The target is a putative pre-16S rRNA nuclease from Burkholderiaceae, or possibly one domain of it. Its site comprises two helical stretches and the adjoining loops, where basic and amide side chains lie beside a small hydrophobic patch.

Target sequence: MSVAPEREATLLAFDYGEKRIGVAVGNSLTKSARPLVVVQNRNRDYRFAELGKLIGEWKPDALVVGLPMHPDGTPHAMTQQAKRFGNQLNGRFNLPVTWVDERYSSVEAEAGVRSGVARAELLDAEAACIILQQYFEESGLPR

Starting antibody Fv: VH: EVQLQQSGPELEKPGASVKISCKASGYNFLSYTINWVKQSNGKSLEWIGNIYPLLDTASYNQKFKGRATLTVDKSSSTAYMQLKSLTSEDSAVYYCARFGDNSDAFGYWGQGTTLTVSS VL: DIQMTQSPASLSASVGETVTITCRASKNIDDELAWYQQKQGKSPQLLVYNANNLEEGVPSRFSGSGSGTQFSLKINSLQPEDFGSYYCQHLYIKPFTFGGGTKLEIK

In silico complex, binder last:
Amino acid sequence: MSVAPEREATLLAFDYGEKRIGVAVGNSLTKSARPLVVVQNRNRDYRFAELGKLIGEWKPDALVVGLPMHPDGTPHAMTQQAKRFGNQLNGRFNLPVTWVDERYSSVEAEAGVRSGVARAELLDAEAACIILQQYFEESGLPR
Amino acid sequence: EVQLQQSGPELEKPGASVKISCKASGYNFLSYTINWVKQSNGKSLEWIGNIYPLLDTASYNQKFKGRATLTVDKSSSTAYMQLKSLTSEDSAVYYCARFGDNSDAFGYWGQGTTLTVSS
Amino acid sequence: DIQMTQSPASLSASVGETVTITCRASKNIDDELAWYQQKQGKSPQLLVYNANNLEEGVPSRFSGSGSGTQFSLKINSLQPEDFGSYYCQHLYIKPFTFGGGTKLEIK
């Protein structure tokens, strides 16, 4: 009796911020992730027009959104905004959304910026990449 | 100008199927979901589901899953809703709708299609 | 599913009066609530989005308020063209359910 092959999926992951949205792309089979782009969060129509272009280009099978939390697991000020963002992605693009606890993702990206590299505008995309890497690690564990 | 033009009234017998169309114009059809709404007895509004034309992906209200089928024809910028195994409870006005430019609320509505199911 | 409970189901008022229609969500929906007006034989028309933003072209005598689970639509100084049916709807998470409606009639 054969076992069904694991489904390969392209994912986009998002680090939602009030001013900027970091985007990363990855593959569920290889569990690889890389930073992709930063989208300006000017207004609702602008951000979803830009995100729609990315979705048309990459045709992801699923989406991942970072969920900011305090280190003790209590809600962050941005927690509700990230939940809304994910719901809007689901409603506008009809793609499944998973939220991932976003502890420490921005800290690693900021450390790279403080070393004097001209990558400040990629900080959010690197944070999104960390979010996607965390997603792969969590989804790879037996439940 | 964004316009959603629906097909005309339908009269059907119980057990039949019907397919209602919604032709979009004045915007990029692929970029926005088309939502479908049922209005019963001139009052109750129910969200049936929506379809995202770019990816050809549909979502359904669980109440209508298995009864309604949403499709699109990208070349004609037209969305369709098919209802199968009609009963008198399917008699209603059916609308297509799109999110507004600045909100997720339904800013654009078709004119409605009246379906009458009678013996 | 998130249920939307709208009240009253019907309301009689005179031209010039101020009326308030309410809508309660069974779960938190933040500000993701819309109000629609529907005149007899016509499609619904968007009045308010995100709880308190007037759609372009809607008279300022309409105002929306609320967040979380409790919301209101207020119509100041009713005009003859304001009589009809009103619906709330949440846009928070699918399915996007509607309130039961309020028929506003001339007294």

Numbering is sequential along each chain. Binder residues are prefixed VH or VL, and unprefixed residues belong to the target. The parent is the best design so far. All structures and binding effects are computed and would need confirming by experiment.

Round 1 combines VH L55E, VH D104V and VL I93V. In the parent, VH L55 packs against I55, K59 and L95, VH D104 forms salt bridges with R44 and R92, and VL I93 rests on N87. The variant is predicted to associate far less readily and is discarded. No reliable pose emerges, but placing a charge on the hydrophobic patch and removing one beside the arginines could each be costly.

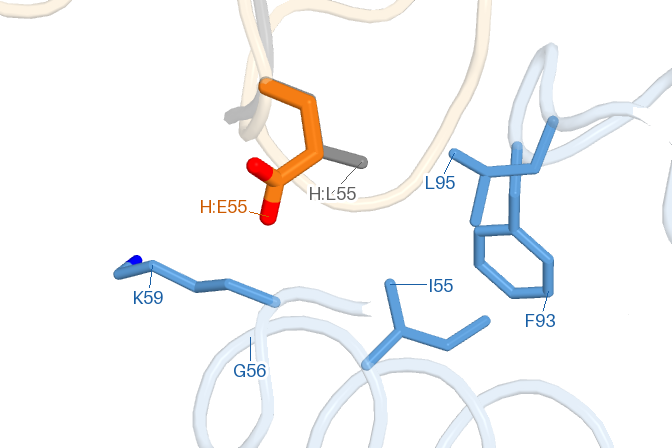
VH L55E near I55, K59 and L95, with the old side chain gray, the new one orange and target residues blue. Throughout, dashed lines are the polar contacts of just the one model drawn; only those that persist from model to model count as bonds in the text.

Round 2 makes VL D30E and VL F96Y. VL D30 hydrogen-bonds to Q80, while VL F96 grazes G91. Together the changes produce tighter predicted binding than the parent, and both are kept. VL E30 only brushes Q80 and R84, and VL Y96 remains marginal at G91, so the contacts do not explain the gain.

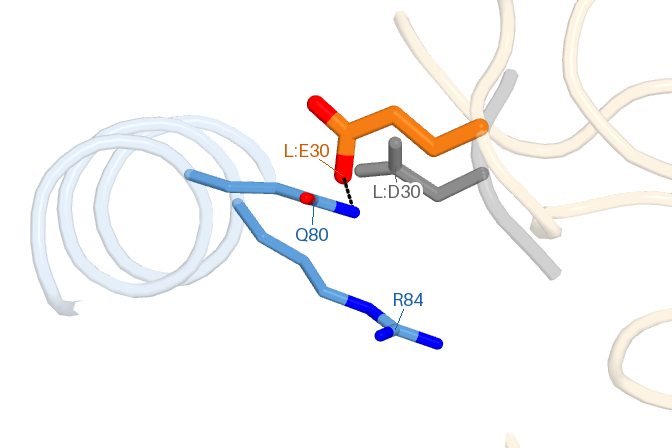
VL D30E beside Q80 and R84.

Round 3 pairs VH Y52D with VL D31E. VH Y52 packs against F93, and VL D31 forms a salt bridge with R84. In silico, affinity falls far below the parent's, and the pair is dropped. The pose is uncertain. Since the VL change preserves charge, trading an aromatic ring for a carboxylate beside F93 seems the likelier cause.

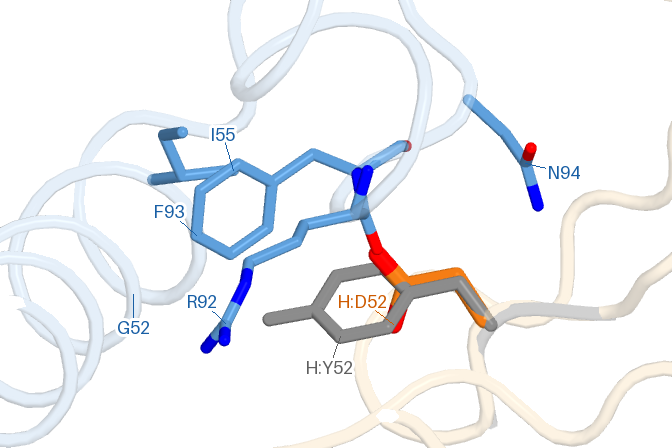
VH Y52D with I55, R92, F93 and N94.

Round 4 introduces VH S59G and VL N50W. VH S59 lies at the edge of N94, and VL N50 skims R44 and R84. This variant is expected to associate less readily, so the parent stands. VL W50 packs against both arginines, but VH L55 loses L95 and VL K94 loses G91. The bulky ring may gain local contact at the expense of fit elsewhere.

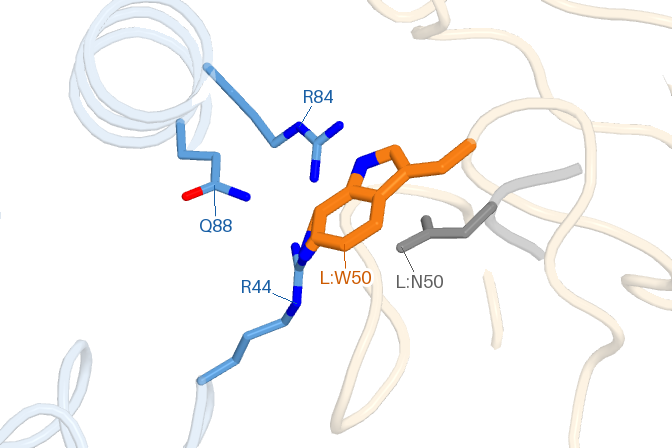
VL N50W among R44, R84 and Q88.

Round 5 tests VH Y52G, at the ring that meets F93, with VH S59N, at the serine bordering N94. Predicted binding is much looser than the parent's, and neither is retained. The complex cannot be modelled with confidence. As in round 3, loss of the tyrosine is a plausible cause, though it is not isolated.

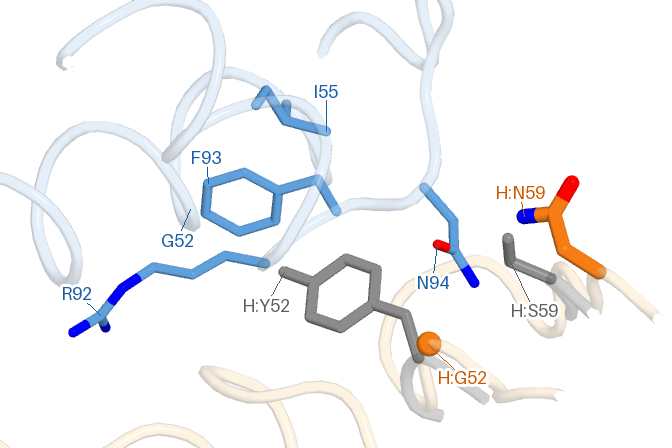
VH Y52G and VH S59N near R92, F93 and N94.

Round 6 makes VH T33S, VH D101K and VL E30L. VH T33 packs against R92, while VH D101 has only glancing contact with D45, as does VL E30 with Q80 and R84. Computed affinity improves, and this variant becomes the parent. VH S33 hydrogen-bonds to the R92 backbone, VH K101 lies against D45, and VL L30 packs on R84. Relief of acid-to-acid repulsion at D45 may contribute alongside the added packing.

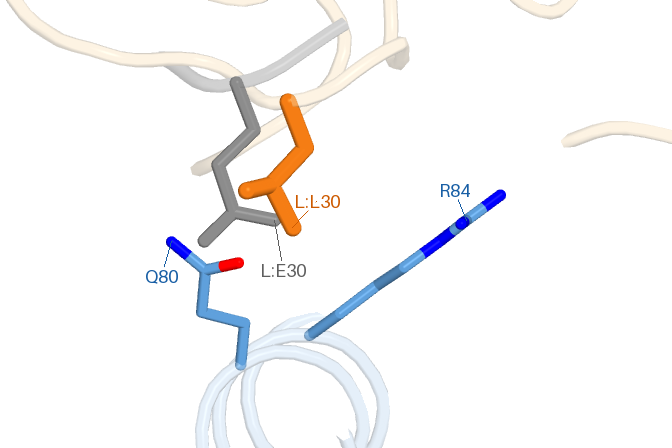
VL E30L next to Q80 and R84.

Round 7 combines VH S59T and VL I93P. Here VH S59 hydrogen-bonds to N94, and VL I93 rests on N87. The variant is predicted to associate less readily than the parent and is set aside. VH T59 keeps the hydrogen bond, but VL P93 makes no lasting contact, and VH N50 and VH T57 lose bonds to the G91 and F93 backbone. Proline may reshape CDR-L3 enough to disturb the neighboring fit.

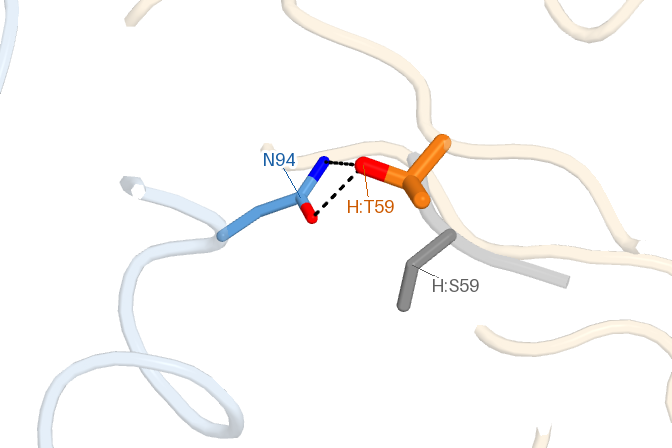
VH S59T beside N94.

Round 8 introduces VH Y32F, VL Y92E and VL Y96R. VH Y32 and VL Y96 graze D45 and G91, respectively, and the VL Y92 backbone hydrogen-bonds to N87. The set produces far looser modelled binding and is dropped. VL E92 forms a salt bridge with K83, VL R96 bonds to the N87 backbone, and VH F32 stays peripheral. However, CDR-H2 loses contacts with F93, N94 and L95, suggesting that the new polar pairs draw the binder away from that loop.

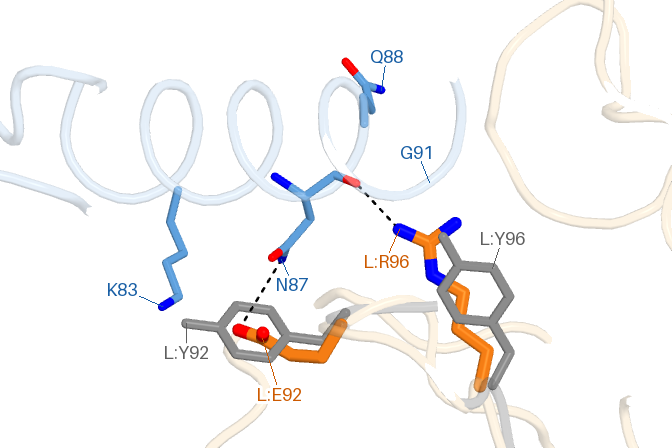
VL Y92E and VL Y96R near K83, N87 and G91, with the old binder superposed on the new pose.

Round 9 makes VH F99E, VH S103E and VL Y92A. VH F99 packs against R92, VH S103 makes a backbone hydrogen bond with it, and VL Y92 makes one with N87. In silico, affinity declines, and the parent is retained. VH E99 pairs with R44 and R92, VH E103 makes a backbone bond with R44, and VL A92 only brushes N87. Meanwhile, VH D104 loses its salt bridge to R92 and VL E32 loses those to R44 and R84, so the added acids may merely displace existing partners.

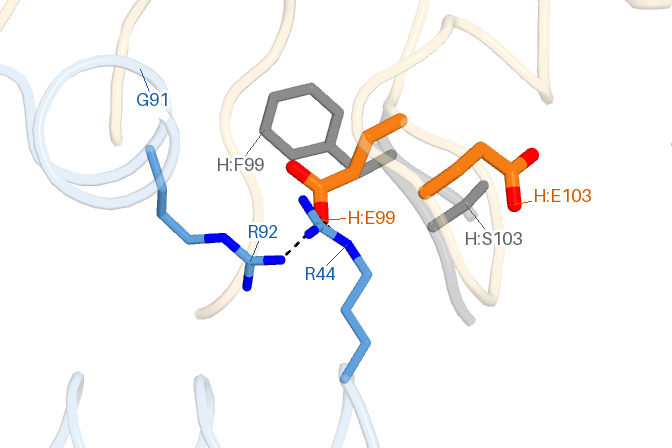
VH F99E and VH S103E with R44, G91 and R92.

Round 10 pairs VH F99L with VH D104N, altering the ring against R92 and the carboxylate that bridges R44 and R92. The variant is expected to associate much less readily and is discarded. VH L99 still packs on R92, but VH N104 merely rests against Q88, and the VL E32 salt bridges also disappear. Together with round 1, this suggests that VH position 104 needs its charge.

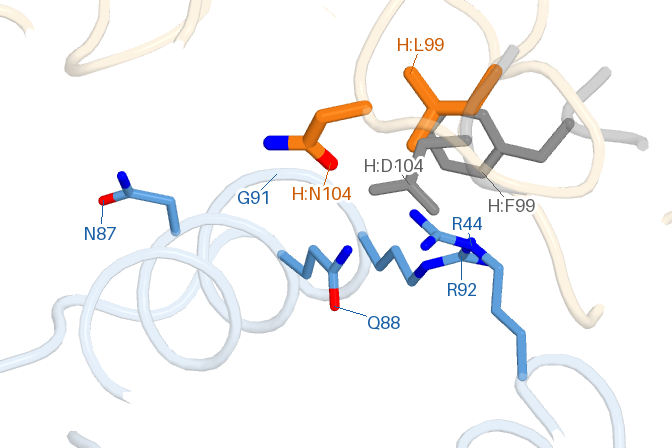
VH D104N and VH F99L near R44, Q88 and R92.

Round 11 tests VH Y32F with VL E32D. VH Y32 grazes D45, while VL E32 forms salt bridges with R44 and R84 and hydrogen-bonds to Q88. Predicted binding is tighter than the parent's, and both changes carry forward. VL D32 keeps only R84, but VH F32 packs against D45 and A49, VH S31 meets A49, and VH R98 pairs with D45. The shorter acid and missing hydroxyl may jointly let VH settle onto this helix, which VH F32 did not do in round 8.

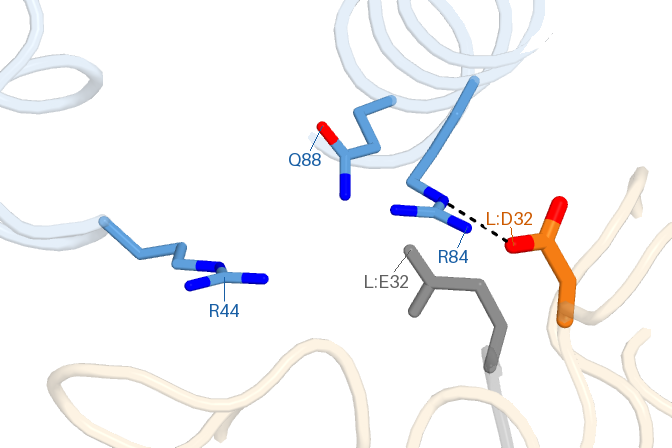
VL E32D among R44, R84 and Q88.

Round 12 combines VH S31R, VH S103G and VL I93T. VH S31 packs against A49, VH S103 skims R44 and R92, and VL I93 skims N87. Computed affinity declines relative to the parent, which stays in place. VH R31 reaches G52 and K53, VL T93 rests on N87, and VH G103 remains marginal. The VH F32 packing and VH R98 salt bridge are lost, perhaps because the long arginine repositions CDR-H1.

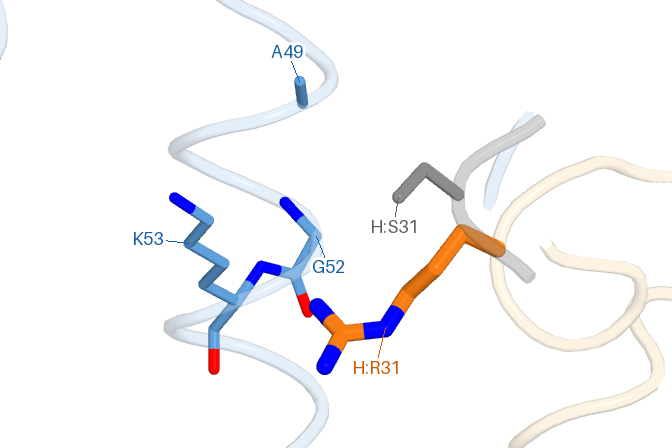
VH S31R alongside A49, G52 and K53.

Round 13 pairs VH S31R, again at the A49 contact, with VL L91D, at a leucine with no persistent target contact. The variant is predicted to associate about as readily as the parent and is not adopted. VH R31 bonds to the G52 backbone, and VL D91 brushes R44. The same VH F32 and VH R98 contacts vanish, but gains at G91, R92 and N94 may compensate.

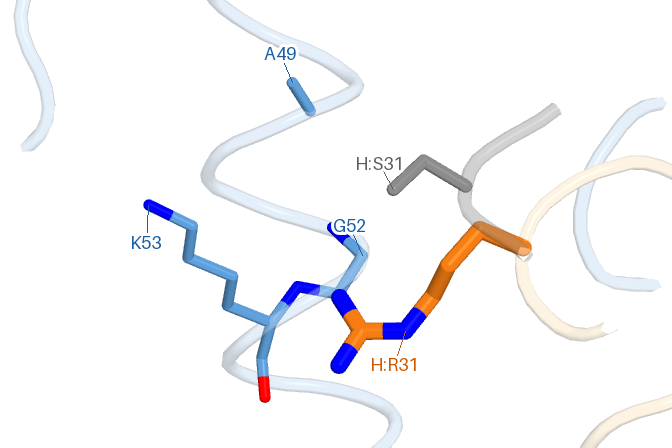
VH S31R with A49, G52 and K53.

Round 14 makes VL L30S, VL D32W and VL N50E. VL L30 packs against Q80 and K83, VL D32 forms a salt bridge with R84, and VL N50 rests on R84. These changes produce far looser predicted binding and are dropped. VL W32 covers R84, N87 and Q88, and VL E50 pairs with R44 and R84, but VL S30 only grazes Q80 and CDR-H1 loses its packing on D45 and A49. As in round 4, a tryptophan near R84 may unsettle the wider interface.

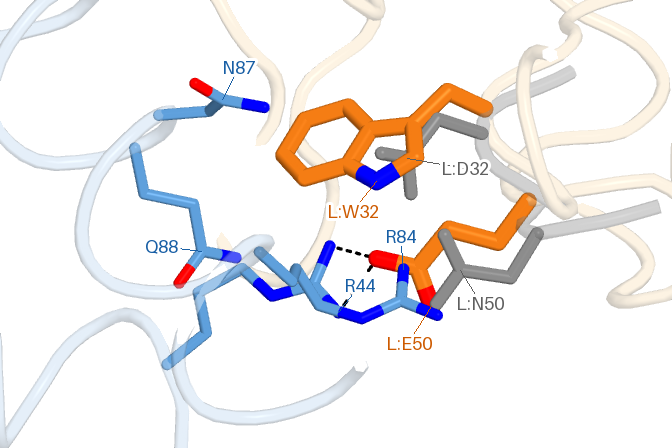
VL D32W and VL N50E near R44, R84, N87 and Q88.

Round 15 introduces VH S33R and VH Y52G. VH S33 now only brushes R92, and VH Y52 packs against F93. In silico, affinity drops sharply, and the parent is kept. The binder shifts: VH R33 lies against R92 and N94, VH G52 makes no stable contact, and CDR-H1 packing on D45 and A49 is lost. The arginine apparently cannot make up for the missing ring.

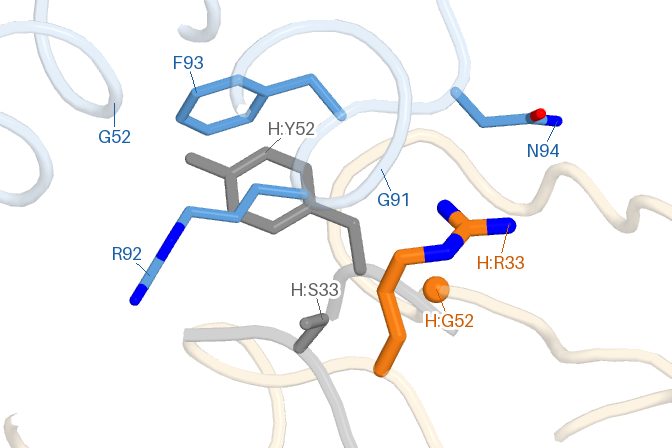
VH S33R and VH Y52G near R92, F93 and N94.

The best design comes from round 11 and differs from the start by VH Y32F, VH T33S, VH D101K, VL D30L, VL E32D and VL F96Y. Its interface is modelled confidently, and its predicted binding is far stronger than the starting design's.

Final design: VH: EVQLQQSGPELEKPGASVKISCKASGYNFLSFSINWVKQSNGKSLEWIGNIYPLLDTASYNQKFKGRATLTVDKSSSTAYMQLKSLTSEDSAVYYCARFGKNSDAFGYWGQGTTLTVSS VL: DIQMTQSPASLSASVGETVTITCRASKNILDDLAWYQQKQGKSPQLLVYNANNLEEGVPSRFSGSGSGTQFSLKINSLQPEDFGSYYCQHLYIKPYTFGGGTKLEIK

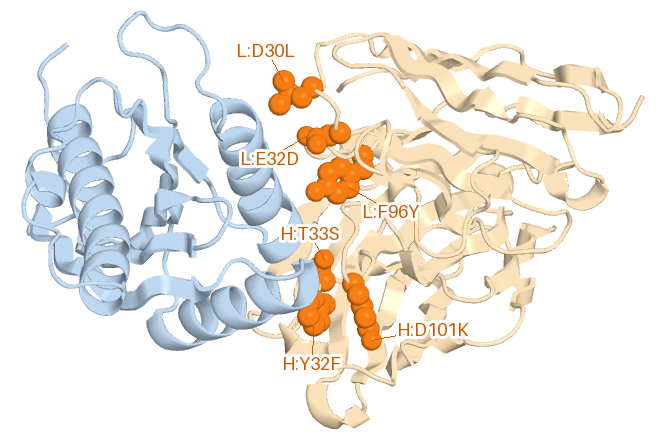
The final complex, with the target pale blue, the binder pale orange and side chains that differ from the start as orange spheres.

Although no change is tested alone, the predictions favor an aromatic VH Y52 against F93, a hydrophobic VH L55 against I55 and L95, and polar partners such as VH N50, VH T57 and VL K94 along N90 to N94. The arginines suit well-placed acids: VH D104 for R44 and R92, and VL D31 and VL D32 for R84. Nonpolar packing complements these, with VH F99 on R92 and VL L30 on Q80 and K83. Acidic D45 suits basic neighbors, VH R98 and VH K101, with VH F32 lying across D45 and A49.

The predictions disfavor variants that remove the VH Y52 ring, neutralize VH D104, crowd extra acids into CDR-H3 or place tryptophan near R84. New salt bridges and larger contact patches offer no predicted advantage here when established contacts are lost in exchange.